# Shaping a nanobody against a DUF6680 protein

Our target was a DUF6680 domain-containing protein from Pseudomonadota.

Target sequence: MTGITVSDGLLIAATILGPVAAVQAQKWLERSQNRKERKRMLFQTLMATRAVRGGSNDHVQALNLIELLFDGTNRKDKEVRDAWANYLDFLNEKIPQSEGEARTHFEKGTGLLISLLKAMGKSLGYDFNDVSLKRGVYFPQGHVDESTDQLAIRQGLAKLMKGEKPLDIKVIGS

Starting nanobody, numbered sequentially: QVQLQESGGGLVQAGGSLRLSCAASGNIFIIFIMGWYRQAPGKEREFVAAINYFGKTNYADSVKGRFTISRDNAKNTVYLQMNSLKPEDTAVYYCASLDTPYWGQGTQVTVSS

Folding the sequences together gives this model.
Amino acid sequence: MTGITVSDGLLIAATILGPVAAVQAQKWLERSQNRKERKRMLFQTLMATRAVRGGSNDHVQALNLIELLFDGTNRKDKEVRDAWANYLDFLNEKIPQSEGEARTHFEKGTGLLISLLKAMGKSLGYDFNDVSLKRGVYFPQGHVDESTDQLAIRQGLAKLMKGEKPLDIKVIGS
Amino acid sequence: QVQLQESGGGLVQAGGSLRLSCAASGNIFIIFIMGWYRQAPGKEREFVAAINYFGKTNYADSVKGRFTISRDNAKNTVYLQMNSLKPEDTAVYYCASLDTPYWGQGTQVTVSS
């Protein structure tokens, strides 16, 4: 009896290859989840420091990692890299010499940073509008119980009193 | 509000050096571009140097190579190191925040020949 039939060969191959394919798919999913989480951390850093920008080493370090983490061929990663390229080009522009040009320059830079943050947020499943991104404050939408709000306020205040986190800046005419 | 206070002006002989400082008080605003302007008697105020928050600089041609602008973001202070001073550098030097337009009161720099 010499028979390993074609049917037996197919069965043996499927029996071995099935678990291997499952392990490979699971490893791919784990790498995908880890990479998505690092993108979230980088986005959170940029969001937390958007009022200070280049005055925060964390902000500058996060900008430098964008091309490393958003390196895929998919549309959302490309949109993030394109927005970063536009912002990087802005950061390399010759700075203006006059007050009027300086105000326009600052507004352009703010718009480009907001565009970058929107692209990153969209890539991660967020849908922020421009006003929310400028304000620097995010609270969960919907029903938030009072103890959760109080804890968030106390943690935010503690960080401000220790100087560990800058205030969100909204200055109207002052 | 942001208040800008200049210091470091004075009288110096030609070829000498001075270092101007401009301290911004009130860390409520992000000041992305700070700069120095000067106004000599009978002339219009002219640009001298500017520096952005990332440290990129821009200089007027007349001072390039002799003046160095720098900033300390932790202290909200900008500096102007003026070397190889010439009598033509005599002026009142003003510190300015360019993106949120605040001006200092000015400090006199006089370069004698």

Nothing here was measured: all structures and binding effects were computational predictions.

## 1. Position 52

We began in the nanobody's CDR2 loop, with arginine in place of Asn52, and computed binding went down. A small amide became a long, positive side chain, but neither version docked convincingly, so no contacts could explain why. The starting design remained the running best.

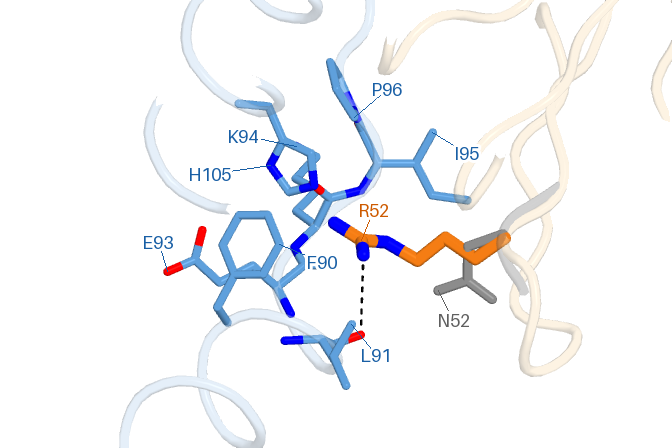
Arginine (orange) in place of Asn52 (gray, overlaid), with target residues in blue, including Glu93, Lys94 and Ile95. Here and below, any dashes link polar atoms that lie close in one sampled model; the text follows the consensus of the predictions, so the two can differ.

## 2. Position 59

Phenylalanine in place of Tyr59, also in CDR2, left predicted affinity about the same. The swap removed only a hydroxyl, and the nanobody's placement remained uncertain. Tyrosine stayed.

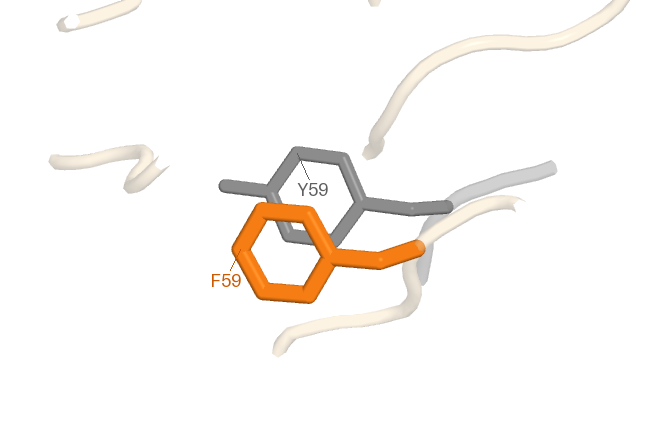
Phenylalanine in place of Tyr59, with no target residue near enough to show.

## 3. Position 28

In CDR1, valine in place of Ile28 was predicted to be tolerated, without benefit. The shorter side chain found no consistent partner on the target and was not kept.

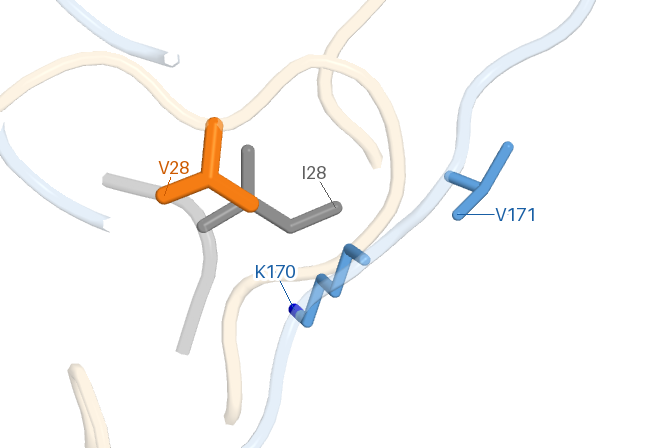
Valine in place of Ile28, with the target's Lys170 and Val171.

## 4. Position 50

With phenylalanine in place of Ala50 in CDR2, the modelled interaction got weaker, so alanine stayed. The ring may have been too bulky, but without a reliable complex for either design, that was only a guess.

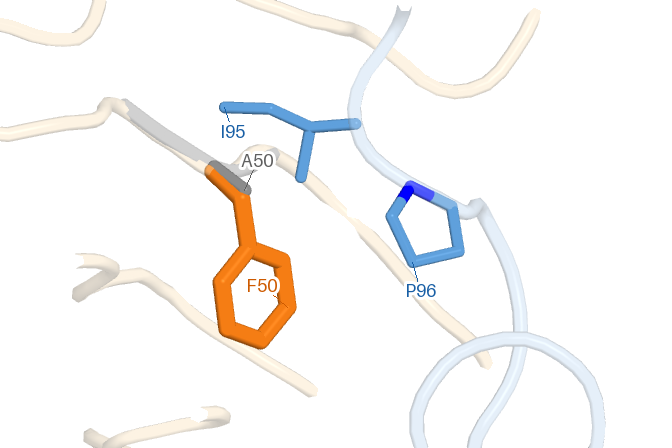
Phenylalanine in place of Ala50, with the target's Ile95 and Pro96.

## 5. Position 59 again

What about threonine in place of Tyr59? Computed binding hardly moved. Removing the ring left the docking as unsettled as before, and we still had our starting sequence.

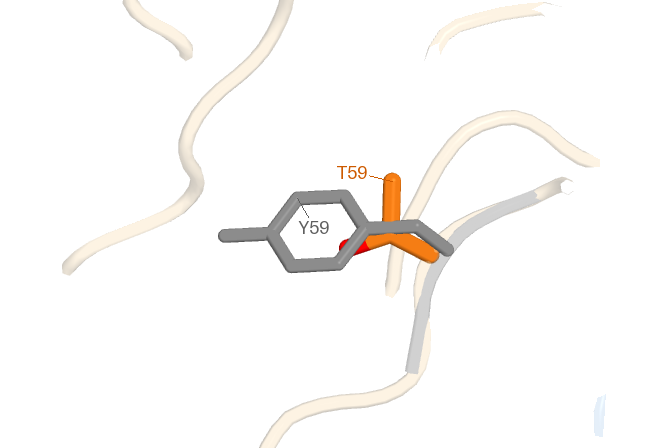
Threonine in place of Tyr59, with no target residue within drawing range.

## 6. Position 99

Moving to CDR3, leucine in place of Asp99 made the modelled interaction stronger. Until now we had no dependable picture of the complex; here, leucine rested against the target's Arg103 and Phe106. A nonpolar side chain plausibly suited that aromatic ring and the arginine's hydrocarbon stem. This variant became the running best.

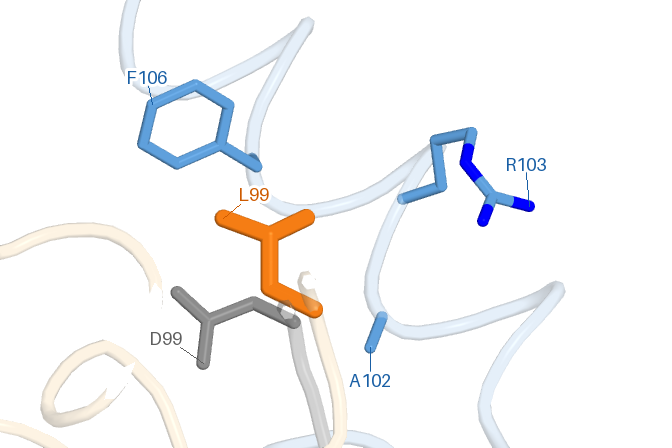
Leucine in place of Asp99, with the target's Ala102, Arg103 and Phe106.

## 7. Position 29

Tyrosine in place of Phe29, in CDR1, was predicted to be advantageous and was carried forward. Phenylalanine had lain against the target's Phe106 and Phe139. As the nanobody shifted, tyrosine met Phe106 and Tyr138. The swap preserved aromatic packing and added a hydroxyl, though these contacts revealed no specific role for that group.

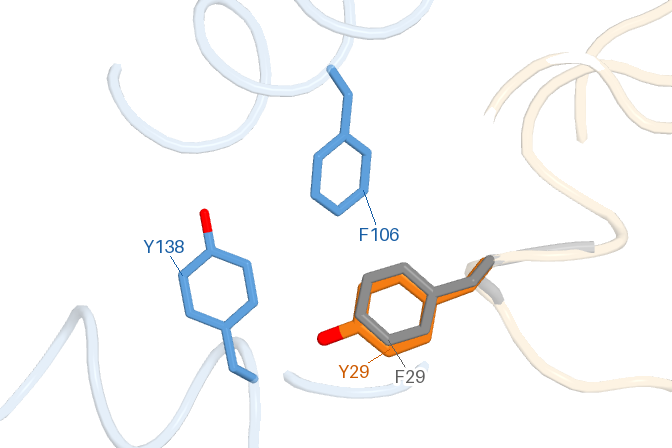
Tyrosine in place of Phe29, with the target's Phe106 and Tyr138.

## 8. Position 98

With aspartate in place of Leu98 in CDR3, predicted affinity was far lower. Leucine had pressed against the target's Gln97, whereas the variant could no longer be placed reliably at all. Losing that packing while adding a charge that is costly to bury was a likely cause. Leucine stayed.

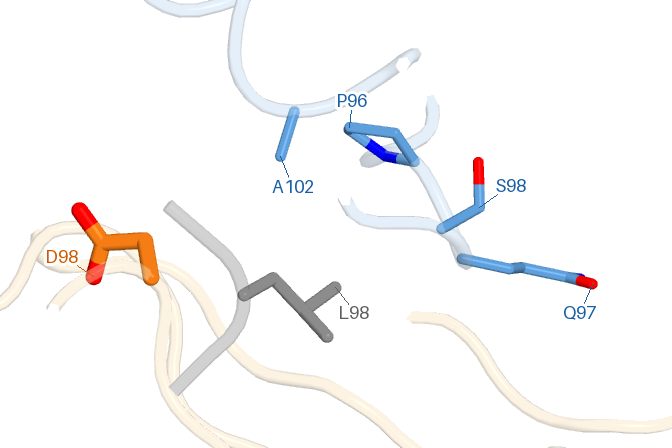
Aspartate in place of Leu98, with the target's Pro96, Gln97, Ser98 and Ala102.

## 9. Position 99 again

Next came isoleucine in place of Leu99, and computed binding went down. On the target, isoleucine still reached Phe106 but exchanged Arg103 for Ala102. The nanobody moved, rearranging its CDR2 contacts, while its Phe32 and Ile33 lost the target's His105 and Ile95, respectively. Since these side chains are isomers, shape apparently mattered beyond hydrophobicity. We kept leucine.

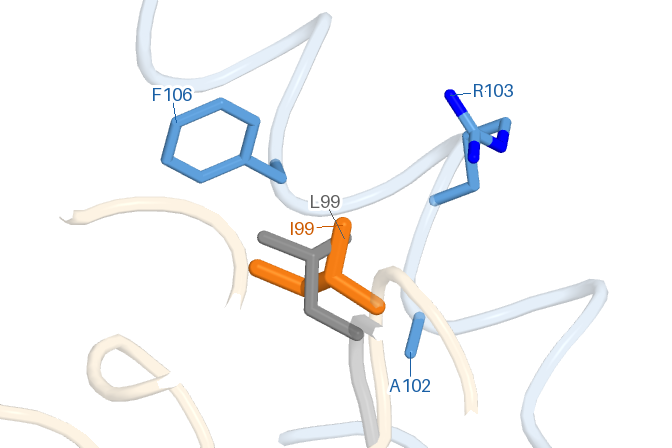
Isoleucine in place of Leu99, with the target's Ala102, Arg103 and Phe106.

## 10. Position 26

Tyrosine in place of Gly26, in CDR1, made little difference to predicted affinity. Glycine had no regular partner; in a shifted complex, tyrosine touched the target's Val52, and its backbone hydrogen-bonded to the target's Ser147. New contacts, then, did not guarantee a gain, and glycine remained.

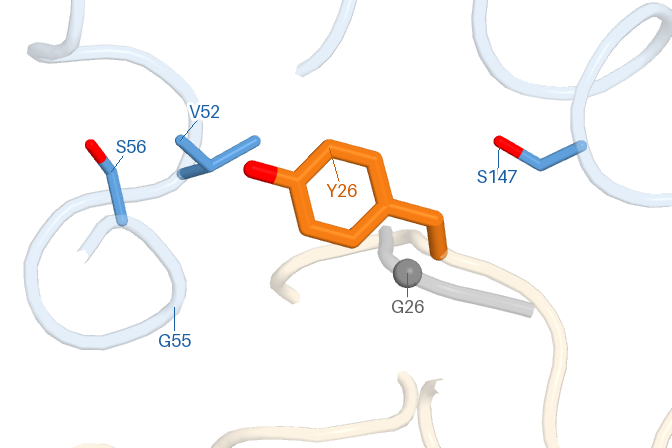
Tyrosine in place of Gly26, with the target's Val52, Gly55, Ser56 and Ser147.

## 11. Position 101

With glycine in place of Pro101 in CDR3, computed binding went up, giving a new running best. Proline had leaned on the target's Glu99, which glycine only grazed. The nanobody resettled, bringing its Phe54 against the target's Arg53. Meanwhile, its Phe32 and Ile33 left the target's His105 and Ile95, and its Tyr53 lost a hydrogen bond to the target's Tyr87. Perhaps a more flexible loop allowed a better overall fit.

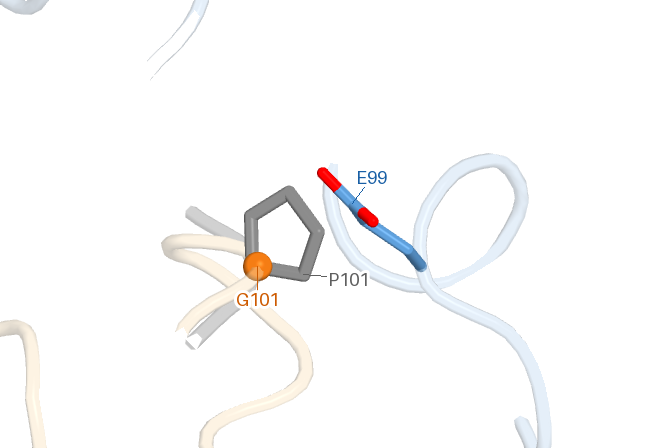
Glycine in place of Pro101, with the target's Glu99.

## 12. Position 102

Next door, histidine in place of Tyr102 was predicted to be neutral and was not adopted. Neither ring engaged the target consistently. Elsewhere, the nanobody's Ile28 lost the target's Ala51 at no evident cost.

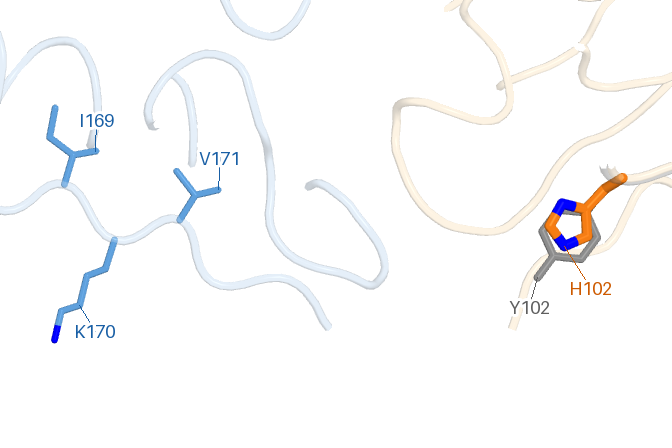
Histidine in place of Tyr102, with the target's Ile169, Lys170 and Val171.

## 13. Position 57

Isoleucine in place of Thr57, in CDR2, weakened the modelled interaction. Threonine had brushed the target's Ile95; isoleucine made no lasting contact. As the nanobody moved, its Phe32 regained the target's His105, but its Asn58 lost a hydrogen bond to the backbone of the target's Ile95. That loss may have outweighed the gain. Threonine was retained.

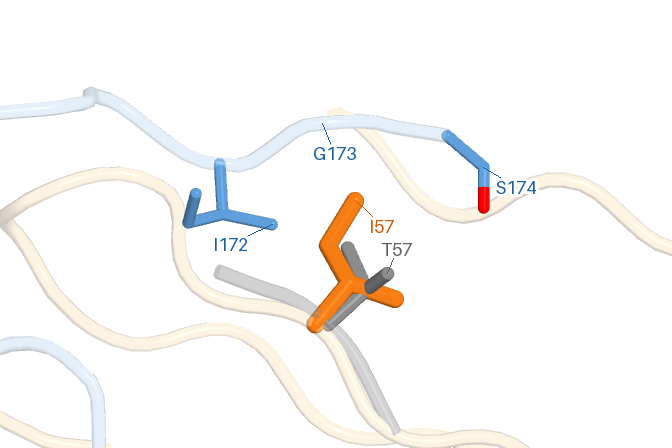
Isoleucine in place of Thr57, with the target's Ile172, Gly173 and Ser174.

## 14. Position 29 again

Arginine in place of Tyr29 was predicted to be severely damaging. In this comparison, tyrosine had nestled among the target's Phe106, Tyr138, Phe139 and Leu157, hydrogen-bonding to the backbone of Val137 and Phe139. Arginine gave that up and landed near the target's Arg103, another positive charge.

Lost packing and repulsion probably both contributed. The repositioned nanobody recovered contact with the target's His105 and Ile95, but that did not compensate, and tyrosine stayed.

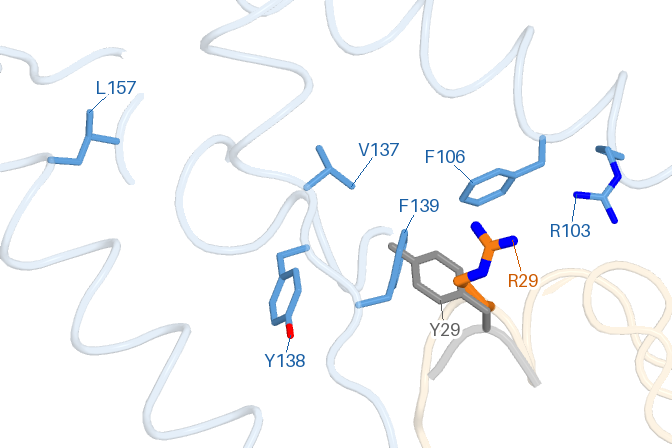
Arginine in place of Tyr29, with the target's Arg103, Phe106, Val137, Tyr138, Phe139 and Leu157.

## 15. Position 53

With serine in place of Tyr53 in CDR2, predicted affinity was higher, and the swap joined the running best. Tyrosine had contacted the target's Arg53; serine sat against neighbouring Gly54. A small side chain may have fitted more comfortably beside this loop, where glycine leaves the backbone accessible.

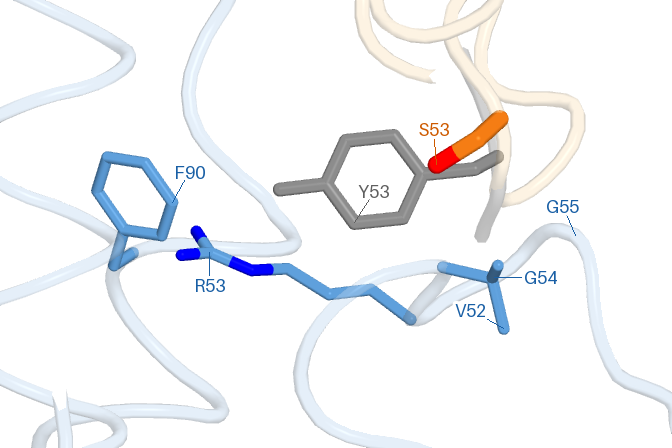
Serine in place of Tyr53, with the target's Val52, Arg53, Gly54, Gly55 and Phe90.

## 16. Position 32

Tyrosine in place of Phe32, in CDR1, left computed binding about level. On the target, the ring kept Phe106 and traded Val52 for His105, adding a hydrogen bond there. However, the nanobody shifted, and its Ile28 and Ile33 lost the target's Phe139 and Ala102. Those changes may have cancelled out. Phenylalanine remained.

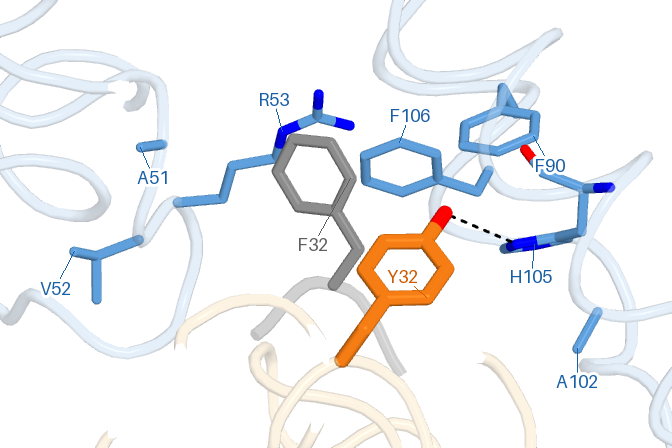
Tyrosine in place of Phe32, with target residues including Val52, His105 and Phe106.

## 17. Position 31

Leucine in place of Ile31, also in CDR1, left the modelled interaction about as strong as before. Isoleucine had only skimmed the target's Gly55, and leucine had no stable partner. The nanobody's Phe32 gained the target's His105, and its Ser53 hydrogen-bonded to the target's Gly54 backbone, without net benefit. The swap was dropped.

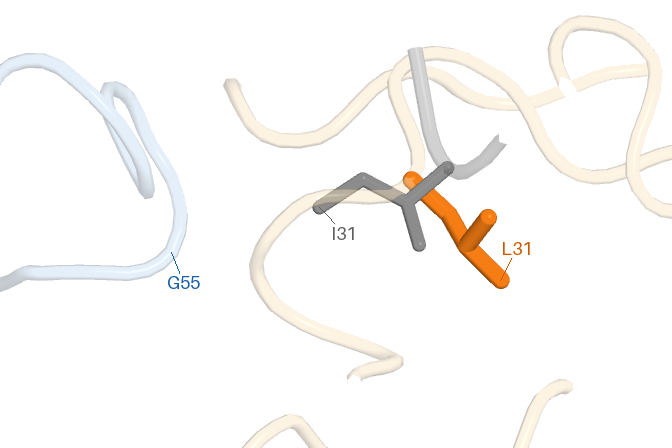
Leucine in place of Ile31, with the target's Gly55.

## 18. Position 28 again

Threonine in place of Ile28 was predicted to be tolerated but no better, so isoleucine stayed. Packing against the target's Phe139 gave way to glancing contacts with its Val52 and Glu146, and the nanobody's Ile33 lost the target's Ala102. Together with the valine variant, this suggested a permissive position.

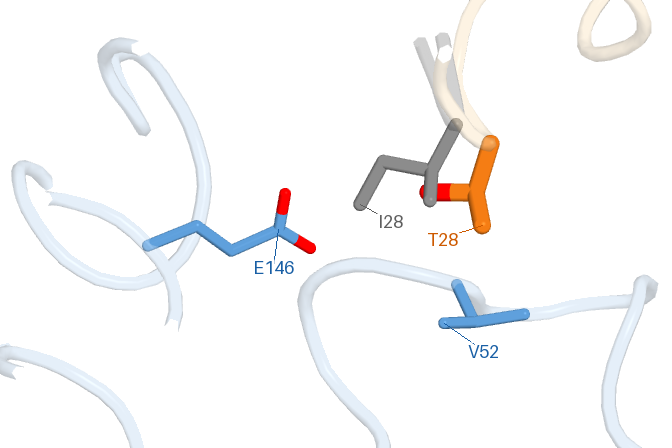
Threonine in place of Ile28, with the target's Val52 and Glu146.

## What the predictions favored

The best design overall carried four swaps: tyrosine in place of Phe29, serine in place of Tyr53, leucine in place of Asp99 and glycine in place of Pro101. Its computed binding was far better than the starting design's, although confidence in the modelled interface was only moderate.

Final sequence: QVQLQESGGGLVQAGGSLRLSCAASGNIYIIFIMGWYRQAPGKEREFVAAINSFGKTNYADSVKGRFTISRDNAKNTVYLQMNSLKPEDTAVYYCASLLTGYWGQGTQVTVSS

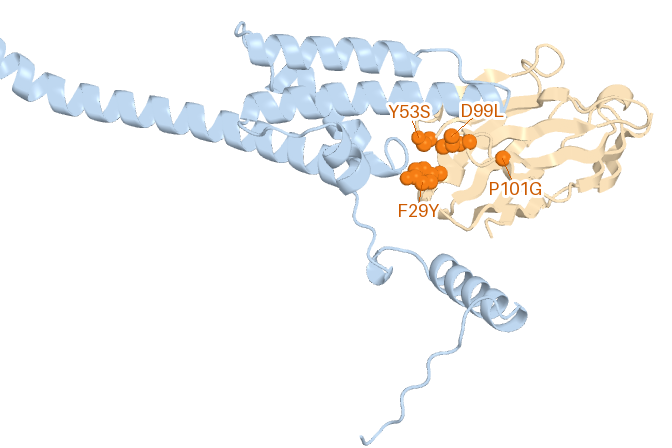
The final complex, with the target pale blue, the nanobody pale orange and the changed side chains as orange spheres.

So what did this target want? The predictions favored aromatic and nonpolar side chains around its helical Phe106, supplied by the nanobody's Tyr29, Phe32 and Leu99. Another nanobody ring, Phe54, covered a patch including the target's Arg53, His59, Val60, Leu63 and Leu91, though that ring was never varied.

Along the target's stretch from Lys94 to Glu99, the nanobody's Ile33, Phe47, Asn52, Lys56 and Leu98 provided packing. Its Asn58, Tyr37 and Trp103 added hydrogen bonds to the target's Ile95 backbone, Gln97 backbone and Glu99, respectively.

For the binder, then, the predictions favored tyrosine at 29, leucines at 98 and 99, a small serine at 53 and a flexible glycine at 101. They were indifferent to the swaps tried at 26, 28, 31, 32, 59 and 102. They argued against arginine at 29 or 52, aspartate at 98 or 99, isoleucine at 57 or 99, and phenylalanine at 50. Above all, they disfavored putting those charges where Tyr29 and Leu98 already packed against the target.